# Mutations in a minibinder against a nucleotidyltransferase domain protein

Target, a polymerase beta nucleotidyltransferase domain-containing protein from Pseudomonadota: MKLQDKELALVQKILSEIVPHCEVWAFGSRVKGNPKPFSDLDLALVDNKPIPLDTRASLAEAFSESDLPWKVDLVDWHSISPEFQKIIRASYEVIQTPASSKPSR

Starting binder, 70 residues: SRYRRDAERIYGIFKSRAYQIRSIEEALQAYRDIAALLRARPPRSPAYEPARERAEDFMEMVVDLLRALQ

Here is the predicted structure of the unmutated complex.
């Protein structure tokens, strides 16, 4: 995955504080391609149920307030078409697994 | 500026639409909309460049989707 180790650690810290039980997949140019300096980090929130709206807002606010040099784009797996899900499944990296009894990978 | 904020908001709308694409027709329309955004850059606005880079990356994802749907 194409970002600095300390940038990934910050992303993972924010995720673990707000959605510790959600599996999170990175996809897009930082996983598959050649990202540009301002390319997004694209994250899919993969859980059995859609993530509550207030939790999504908290995540968005935390990433927006961070010192990351690019945007973090968050999308709920349940909001993605099956066709686009196939594209993501062809090339992704797991950056968070659930801390407890939730299904993994 | 206000123009930069509007461009970034419009890009976010295009991206969320693309995640919901189910057909070649929808993918072609998304491609055309993103291409139009990439052509519409203001002169002397370096603040637009981050939004342009993000849109170019996402256009590549839409192209991948088009190939998968064909």
């Amino acid at each position: 995955m194409k970002l600095q180790d300390k940038e990934l650690a910050l992303v993972q810290k924010i995720l673990s504080e707000i959605v510790p039980h959600c599996e999170v997949w990175a996809f897009g140019s930082r996983v598959k391609g050649n990202p540009k300096p301002f390319s997004d980090l694209d994250l899919a929130l993969v859980d059995n149920k859609p993530i509550p709206l207030d939790t999504r807002a908290s995540l968005a606010e935390a990433f927006s307030e961070s010192d990351l040099p690019w945007k973090v784009d968050l999308v709920d797996w349940h909001s993605i078409s099956p066709e686009f899900q196939k594209i993501i499944r062809a090339s992704y990296e797991v950056i968070q697994t659930p801390a407890s009894s939730k299904p993994s990978r | 500026s206000r123009y930069r904020r509007d461009a970034e908001r419009i890009y976010g709308i295009f991206k969320s639409r693309a995640y919901q694409i189910r057909s070649i027709e929808e993918a072609l329309q998304a491609y055309r909309d993103i291409a139009a955004l990439l052509r519409a850059r203001p002169p002397r606005s370096p603040a637009y460049e981050p939004a342009r880079e993000r849109a170019e990356d996402f256009m590549e994802m839409v192209v991948d989707l088009l190939r998968a749907l064909q």

The target site combines an acidic cluster (Asp40, Asp42, Asp73) with a hydrophobic patch (Phe27, Val75, Phe84, Ile87) and loops carrying Phe38 and Ser81. The binder meets it with helix 1, the following loop and helix 3.

All structures and binding outcomes here come from computation, not measurement. Each variant is compared with the parent sequence, the best design so far, and mutations carry forward only where stated.

## Methionine 61 to aspartate

Aspartate at this helix 3 position leaves predicted affinity about the same. Methionine's contacts with target Phe27 and Phe84 give way to a salt bridge with target Lys32. The binder shifts, bringing its Ile21 and Phe58 against target Phe84, which may compensate.

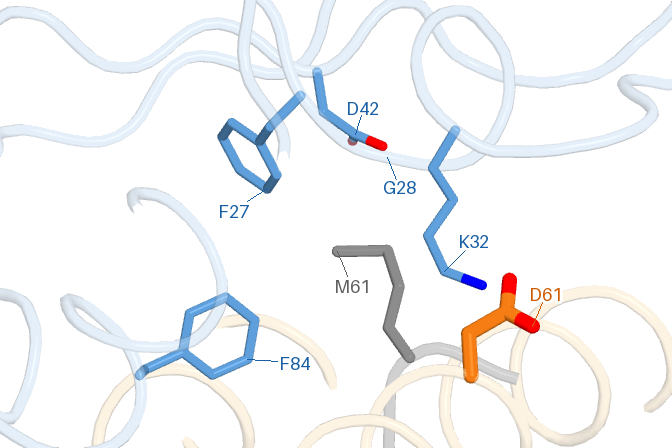
Methionine 61 (gray) to aspartate (orange), with target residues including Phe27, Lys32 and Phe84 in blue. Each close-up shows one of several predicted models, with close polar atoms joined by dashes; the description keeps to bonds found in a majority of the models.

## Lysine 15 to tyrosine

With tyrosine here in helix 1, the modelled interaction gets much weaker. Lysine forms salt bridges with target Asp40, Asp42 and Asp73, whereas the variant cannot be placed reliably. A neutral ring is probably a poor match for such concentrated negative charge.

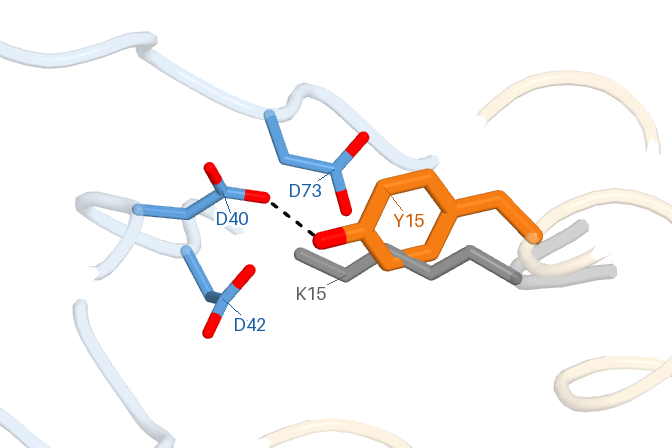
Lysine 15 to tyrosine, with target Asp40, Asp42 and Asp73.

## Isoleucine 13 to glutamate

Predicted affinity is higher with this helix 1 mutation, which joins the parent sequence. Neither side chain touches the target consistently. Binder Gln20 gains a hydrogen bond to the backbone of target Ser79, but the contacts do not show how glutamate brings this about.

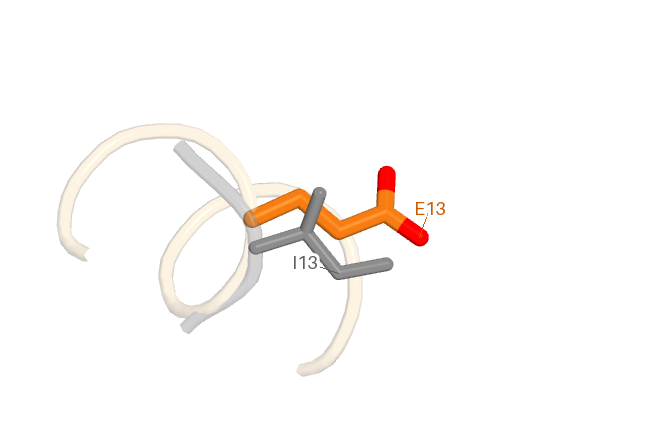
Isoleucine 13 to glutamate, with no target residue near enough to draw.

## Methionine 61 to serine

Serine at position 61 makes little difference to the modelled interaction. It sits against target Gly28 and Ser29 instead of Phe27 and Phe84. Binder Ile21 and Val62 now reach target Phe84, possibly replacing methionine's hydrophobic contribution.

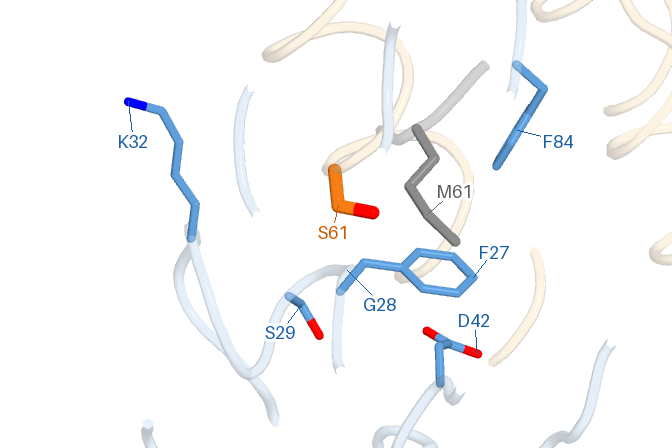
Methionine 61 to serine, with target Phe27, Gly28, Ser29 and Phe84.

## Tyrosine 3 to histidine and proline 50 to alanine

The modelled interaction gets stronger with this pair, and both are kept. Position 3 has no lasting target contact before or after, and alanine gives up proline's contact with target Phe38. The binder shifts: its Ile21 and Val62 meet target Phe84 and its Leu65 meets target Lys32, while its Lys15 loses the salt bridge to target Asp40. Removing a proline may let helix 3 settle better, but neither mutation is tested alone.

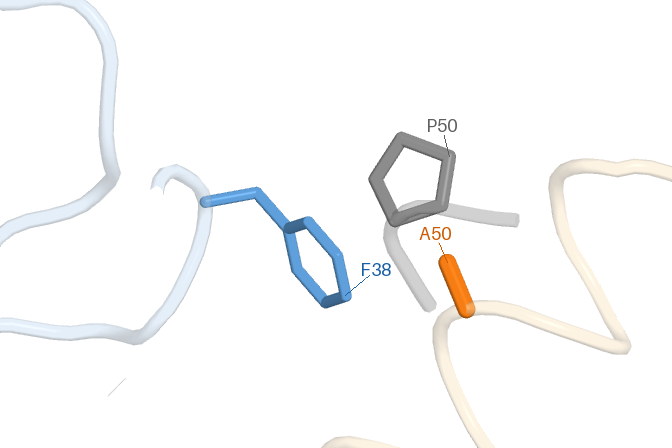
Proline 50 to alanine, with target Phe38.

## Glutamine 20 to isoleucine

Predicted affinity is far lower with isoleucine at the end of helix 1. Glutamine hydrogen-bonds to the backbone of target Ser79, which a hydrocarbon side chain cannot do. That loss may contribute, although the variant yields no dependable bound structure to inspect.

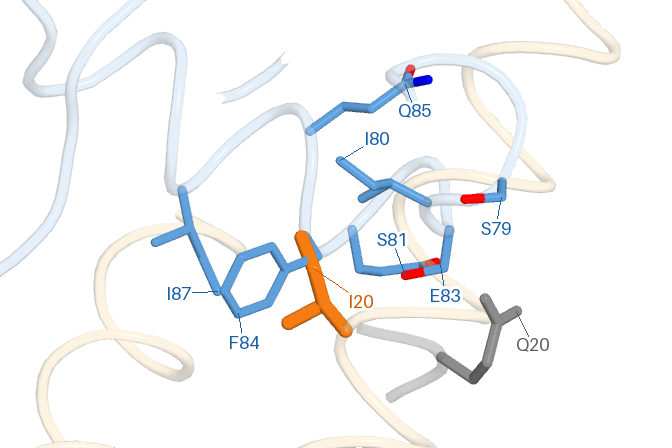
Glutamine 20 to isoleucine, overlaid on the parent's pose, with target Ser79, Ile80 and Ser81.

## Leucine 69 to tyrosine

Tyrosine near the end of helix 3 weakens the modelled interaction. Both side chains rest against target Lys86, but binder Leu65 loses contact with target Lys32. The bulkier ring may disturb how this end of the helix sits.

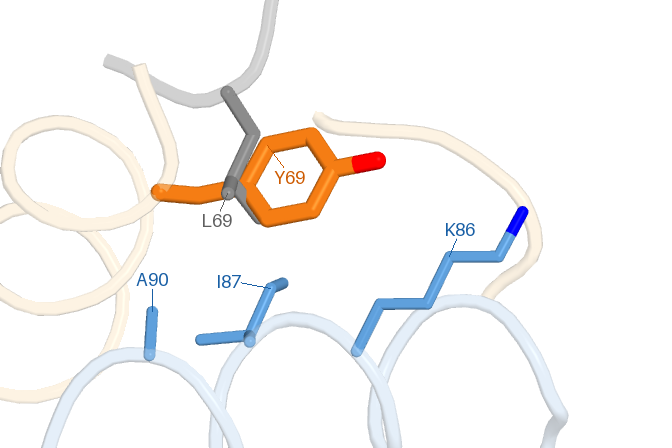
Leucine 69 to tyrosine, with target Lys86, Ile87 and Ala90.

## Tyrosine 19 to leucine and arginine 54 to tyrosine

Together these mutations give much lower predicted affinity. Leucine keeps the backbone hydrogen bonds to target Ser81 and the contacts with Val75 and Phe84, but trades Phe27 for Ile80. Tyrosine at 54 loses arginine's salt bridge to target Asp40 and finds no regular partner. The binder also shifts, taking its Ile21 and Phe58 off target Phe84. Either mutation, or both, could be responsible.

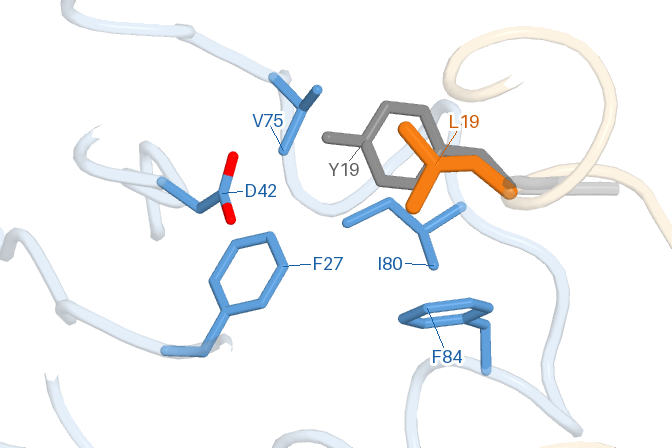
Tyrosine 19 to leucine, with target Phe27, Val75, Ile80 and Phe84.

## Glutamate 8 to aspartate and glutamate 53 to phenylalanine

Predicted affinity is essentially unchanged in this double variant. The shorter acid at position 8 preserves a salt bridge to target Lys71. Phenylalanine at 53 keeps contact with target Phe38 and adds Lys36 and Ser39, so wider coverage of this loop brings no evident benefit in this pairing.

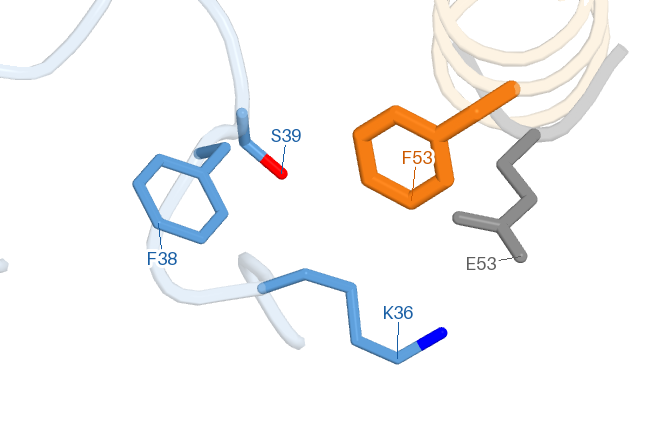
Glutamate 53 to phenylalanine, with target Lys36, Phe38 and Ser39.

## Isoleucine 21 to threonine

The modelled interaction gets weaker with threonine in the binder's loop. The backbone hydrogen bond to target Ser81 survives, but contact with target Phe84 disappears. A smaller, more polar side chain probably covers that ring less well.

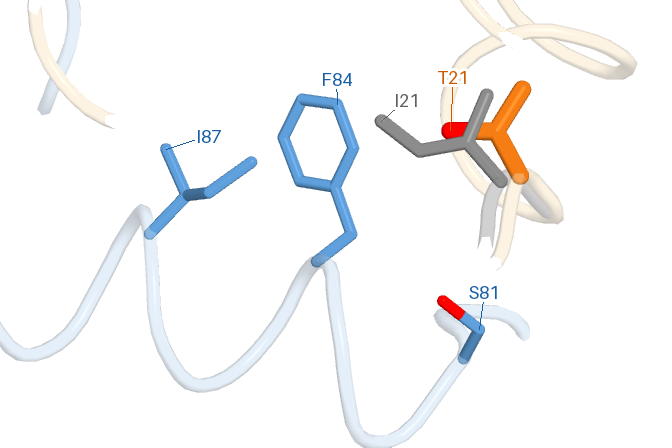
Isoleucine 21 to threonine, with target Ser81, Phe84 and Ile87.

## Tyrosine 19 to threonine and methionine 61 to glutamine

This pair makes the modelled interaction much weaker. Threonine retains the backbone bonds to target Ser81 and touches Ile80 and Phe84, but misses Phe27 and Val75. Binder Ile21 also leaves target Phe84. Methionine 61, which in this parent touches target Gly28, gives way to a glutamine that hydrogen-bonds to target Ser29. Losing the aromatic ring is a plausible cause, though the two effects are not separated.

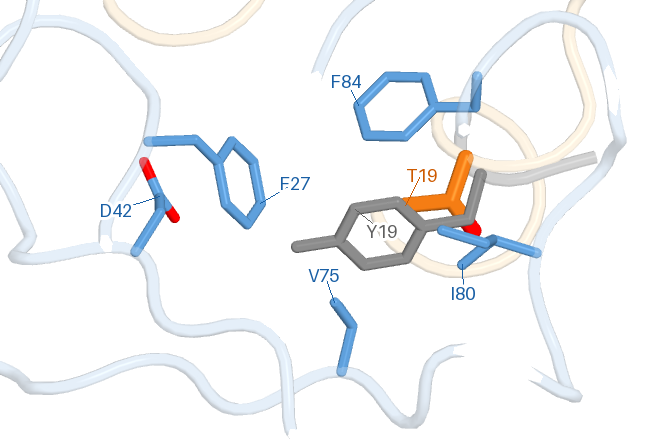
Tyrosine 19 to threonine, with target Phe27, Val75, Ile80 and Phe84.

## Leucine 65 to isoleucine

Exchanging these isomers in helix 3 has little effect on predicted affinity. Isoleucine still lies against target Lys32 and Ile87 but no longer reaches Ser91, suggesting that this last contact matters little.

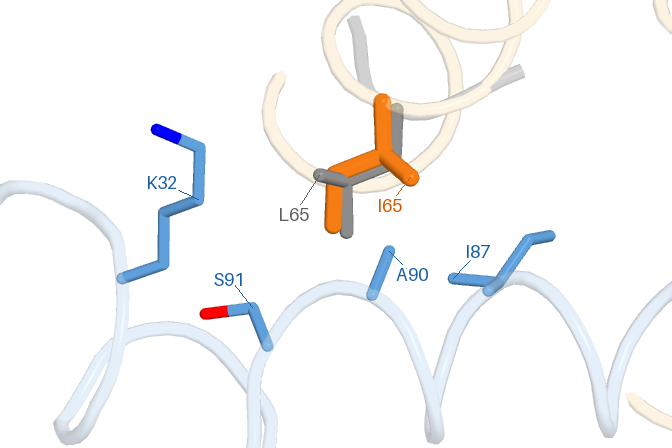
Leucine 65 to isoleucine, with target Lys32, Ile87 and Ser91.

## Tyrosine 19 to valine

Valine alone at position 19 lowers predicted affinity. It keeps the backbone bonds to target Ser81 and the contact with Phe84, but exchanges Phe27 and Val75 for Ile80. Binder Ile21 again loses target Phe84. Leucine, threonine and valine all miss target Phe27, which suggests that spanning this patch takes tyrosine's long aromatic side chain.

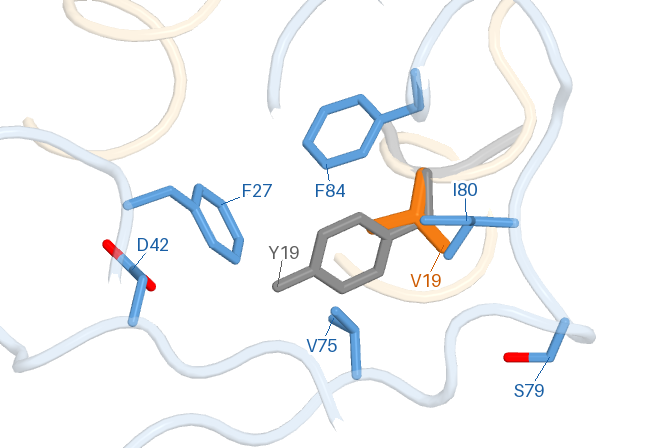
Tyrosine 19 to valine, with target Phe27, Val75, Ile80 and Phe84.

## Arginine 22 to lysine

The modelled interaction holds about level with lysine at this loop position. Both long, positively charged side chains lie against target Glu83 and appear interchangeable. Binder Phe58 gains a contact with target Phe27.

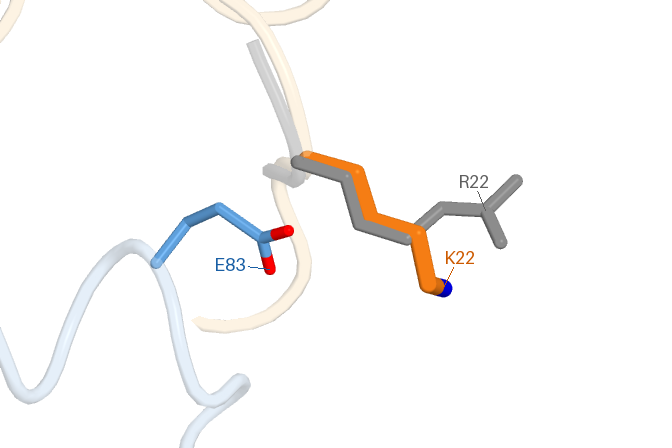
Arginine 22 to lysine, with target Glu83.

## Glutamine 20 to serine

With serine at position 20, predicted affinity is lower. The hydrogen bond to the backbone of target Ser79 is lost, and serine only grazes target Ser81. Binder Arg22 also leaves target Glu83. Taken with the isoleucine variant, this suggests that the position needs both reach and a polar tip.

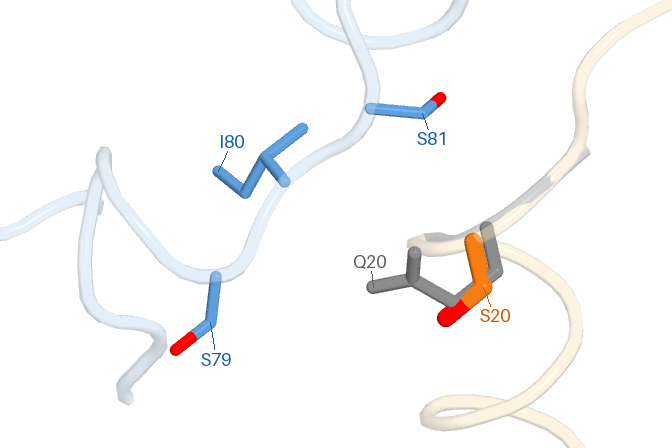
Glutamine 20 to serine, with target Ser79, Ile80 and Ser81.

## Phenylalanine 58 to asparagine

Asparagine here in helix 3 sharply weakens the modelled interaction. Phenylalanine presses against target Asp42 and Phe84, whereas asparagine makes only marginal contact with Asp42. The lost aromatic packing apparently outweighs a new salt bridge between binder Arg22 and target Glu83.

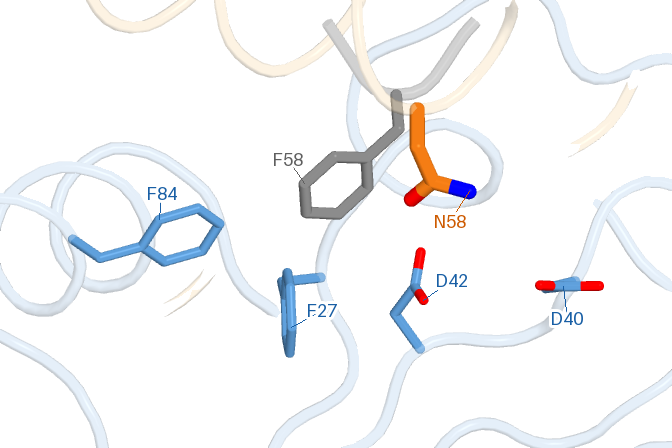
Phenylalanine 58 to asparagine, with target Phe27, Asp42 and Phe84.

## Methionine 61 to valine

Predicted affinity is higher with valine, and the mutation is retained. Where methionine touches only target Gly28, valine fits against Gly28, Ser29 and Lys32. Binder Lys15 regains its salt bridge to target Asp40, and binder Arg54 meets target Phe38. A compact nonpolar group may suit this spot better than aspartate or serine, although those are tested in earlier parent sequences.

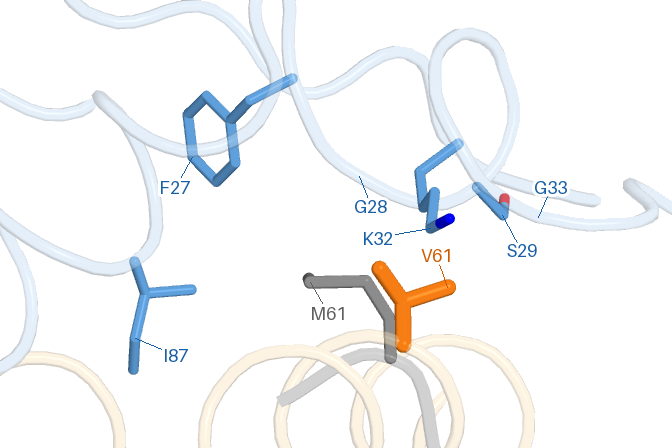
Methionine 61 to valine, with target Gly28, Ser29 and Lys32.

## The final design and what the target favors

The best design carries tyrosine 3 to histidine, isoleucine 13 to glutamate, proline 50 to alanine and methionine 61 to valine. Its predicted affinity is much higher than the starting binder's, and its interface is modelled with confidence.

Final sequence: SRHRRDAERIYGEFKSRAYQIRSIEEALQAYRDIAALLRARPPRSPAYEAARERAEDFMEVVVDLLRALQ

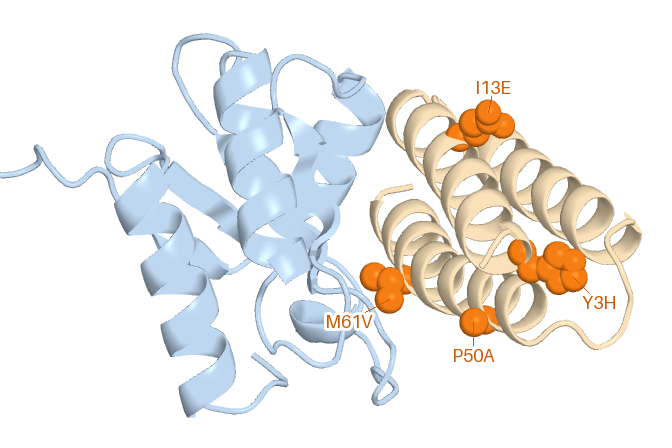
The final complex, with the target pale blue, the binder pale orange and the mutated side chains as orange spheres.

The predictions favor a binder that meets the target's acidic cluster with positive charge, notably Lys15, and covers the patch around target Phe84 with aromatic residues at 19 and 58 and a hydrophobic one at 21. They also favor a long polar side chain at 20 to reach the backbone of target Ser79, and a compact nonpolar one at 61. Glutamate at 13 and the pairing of histidine 3 with alanine 50 appear to help indirectly.

Conservative mutations at binder positions 22 and 65 are tolerated. The predictions argue against tyrosine at 15 or 69, a nonpolar or short residue at 20, and smaller side chains at 19, 21 or 58, even where backbone hydrogen bonds survive.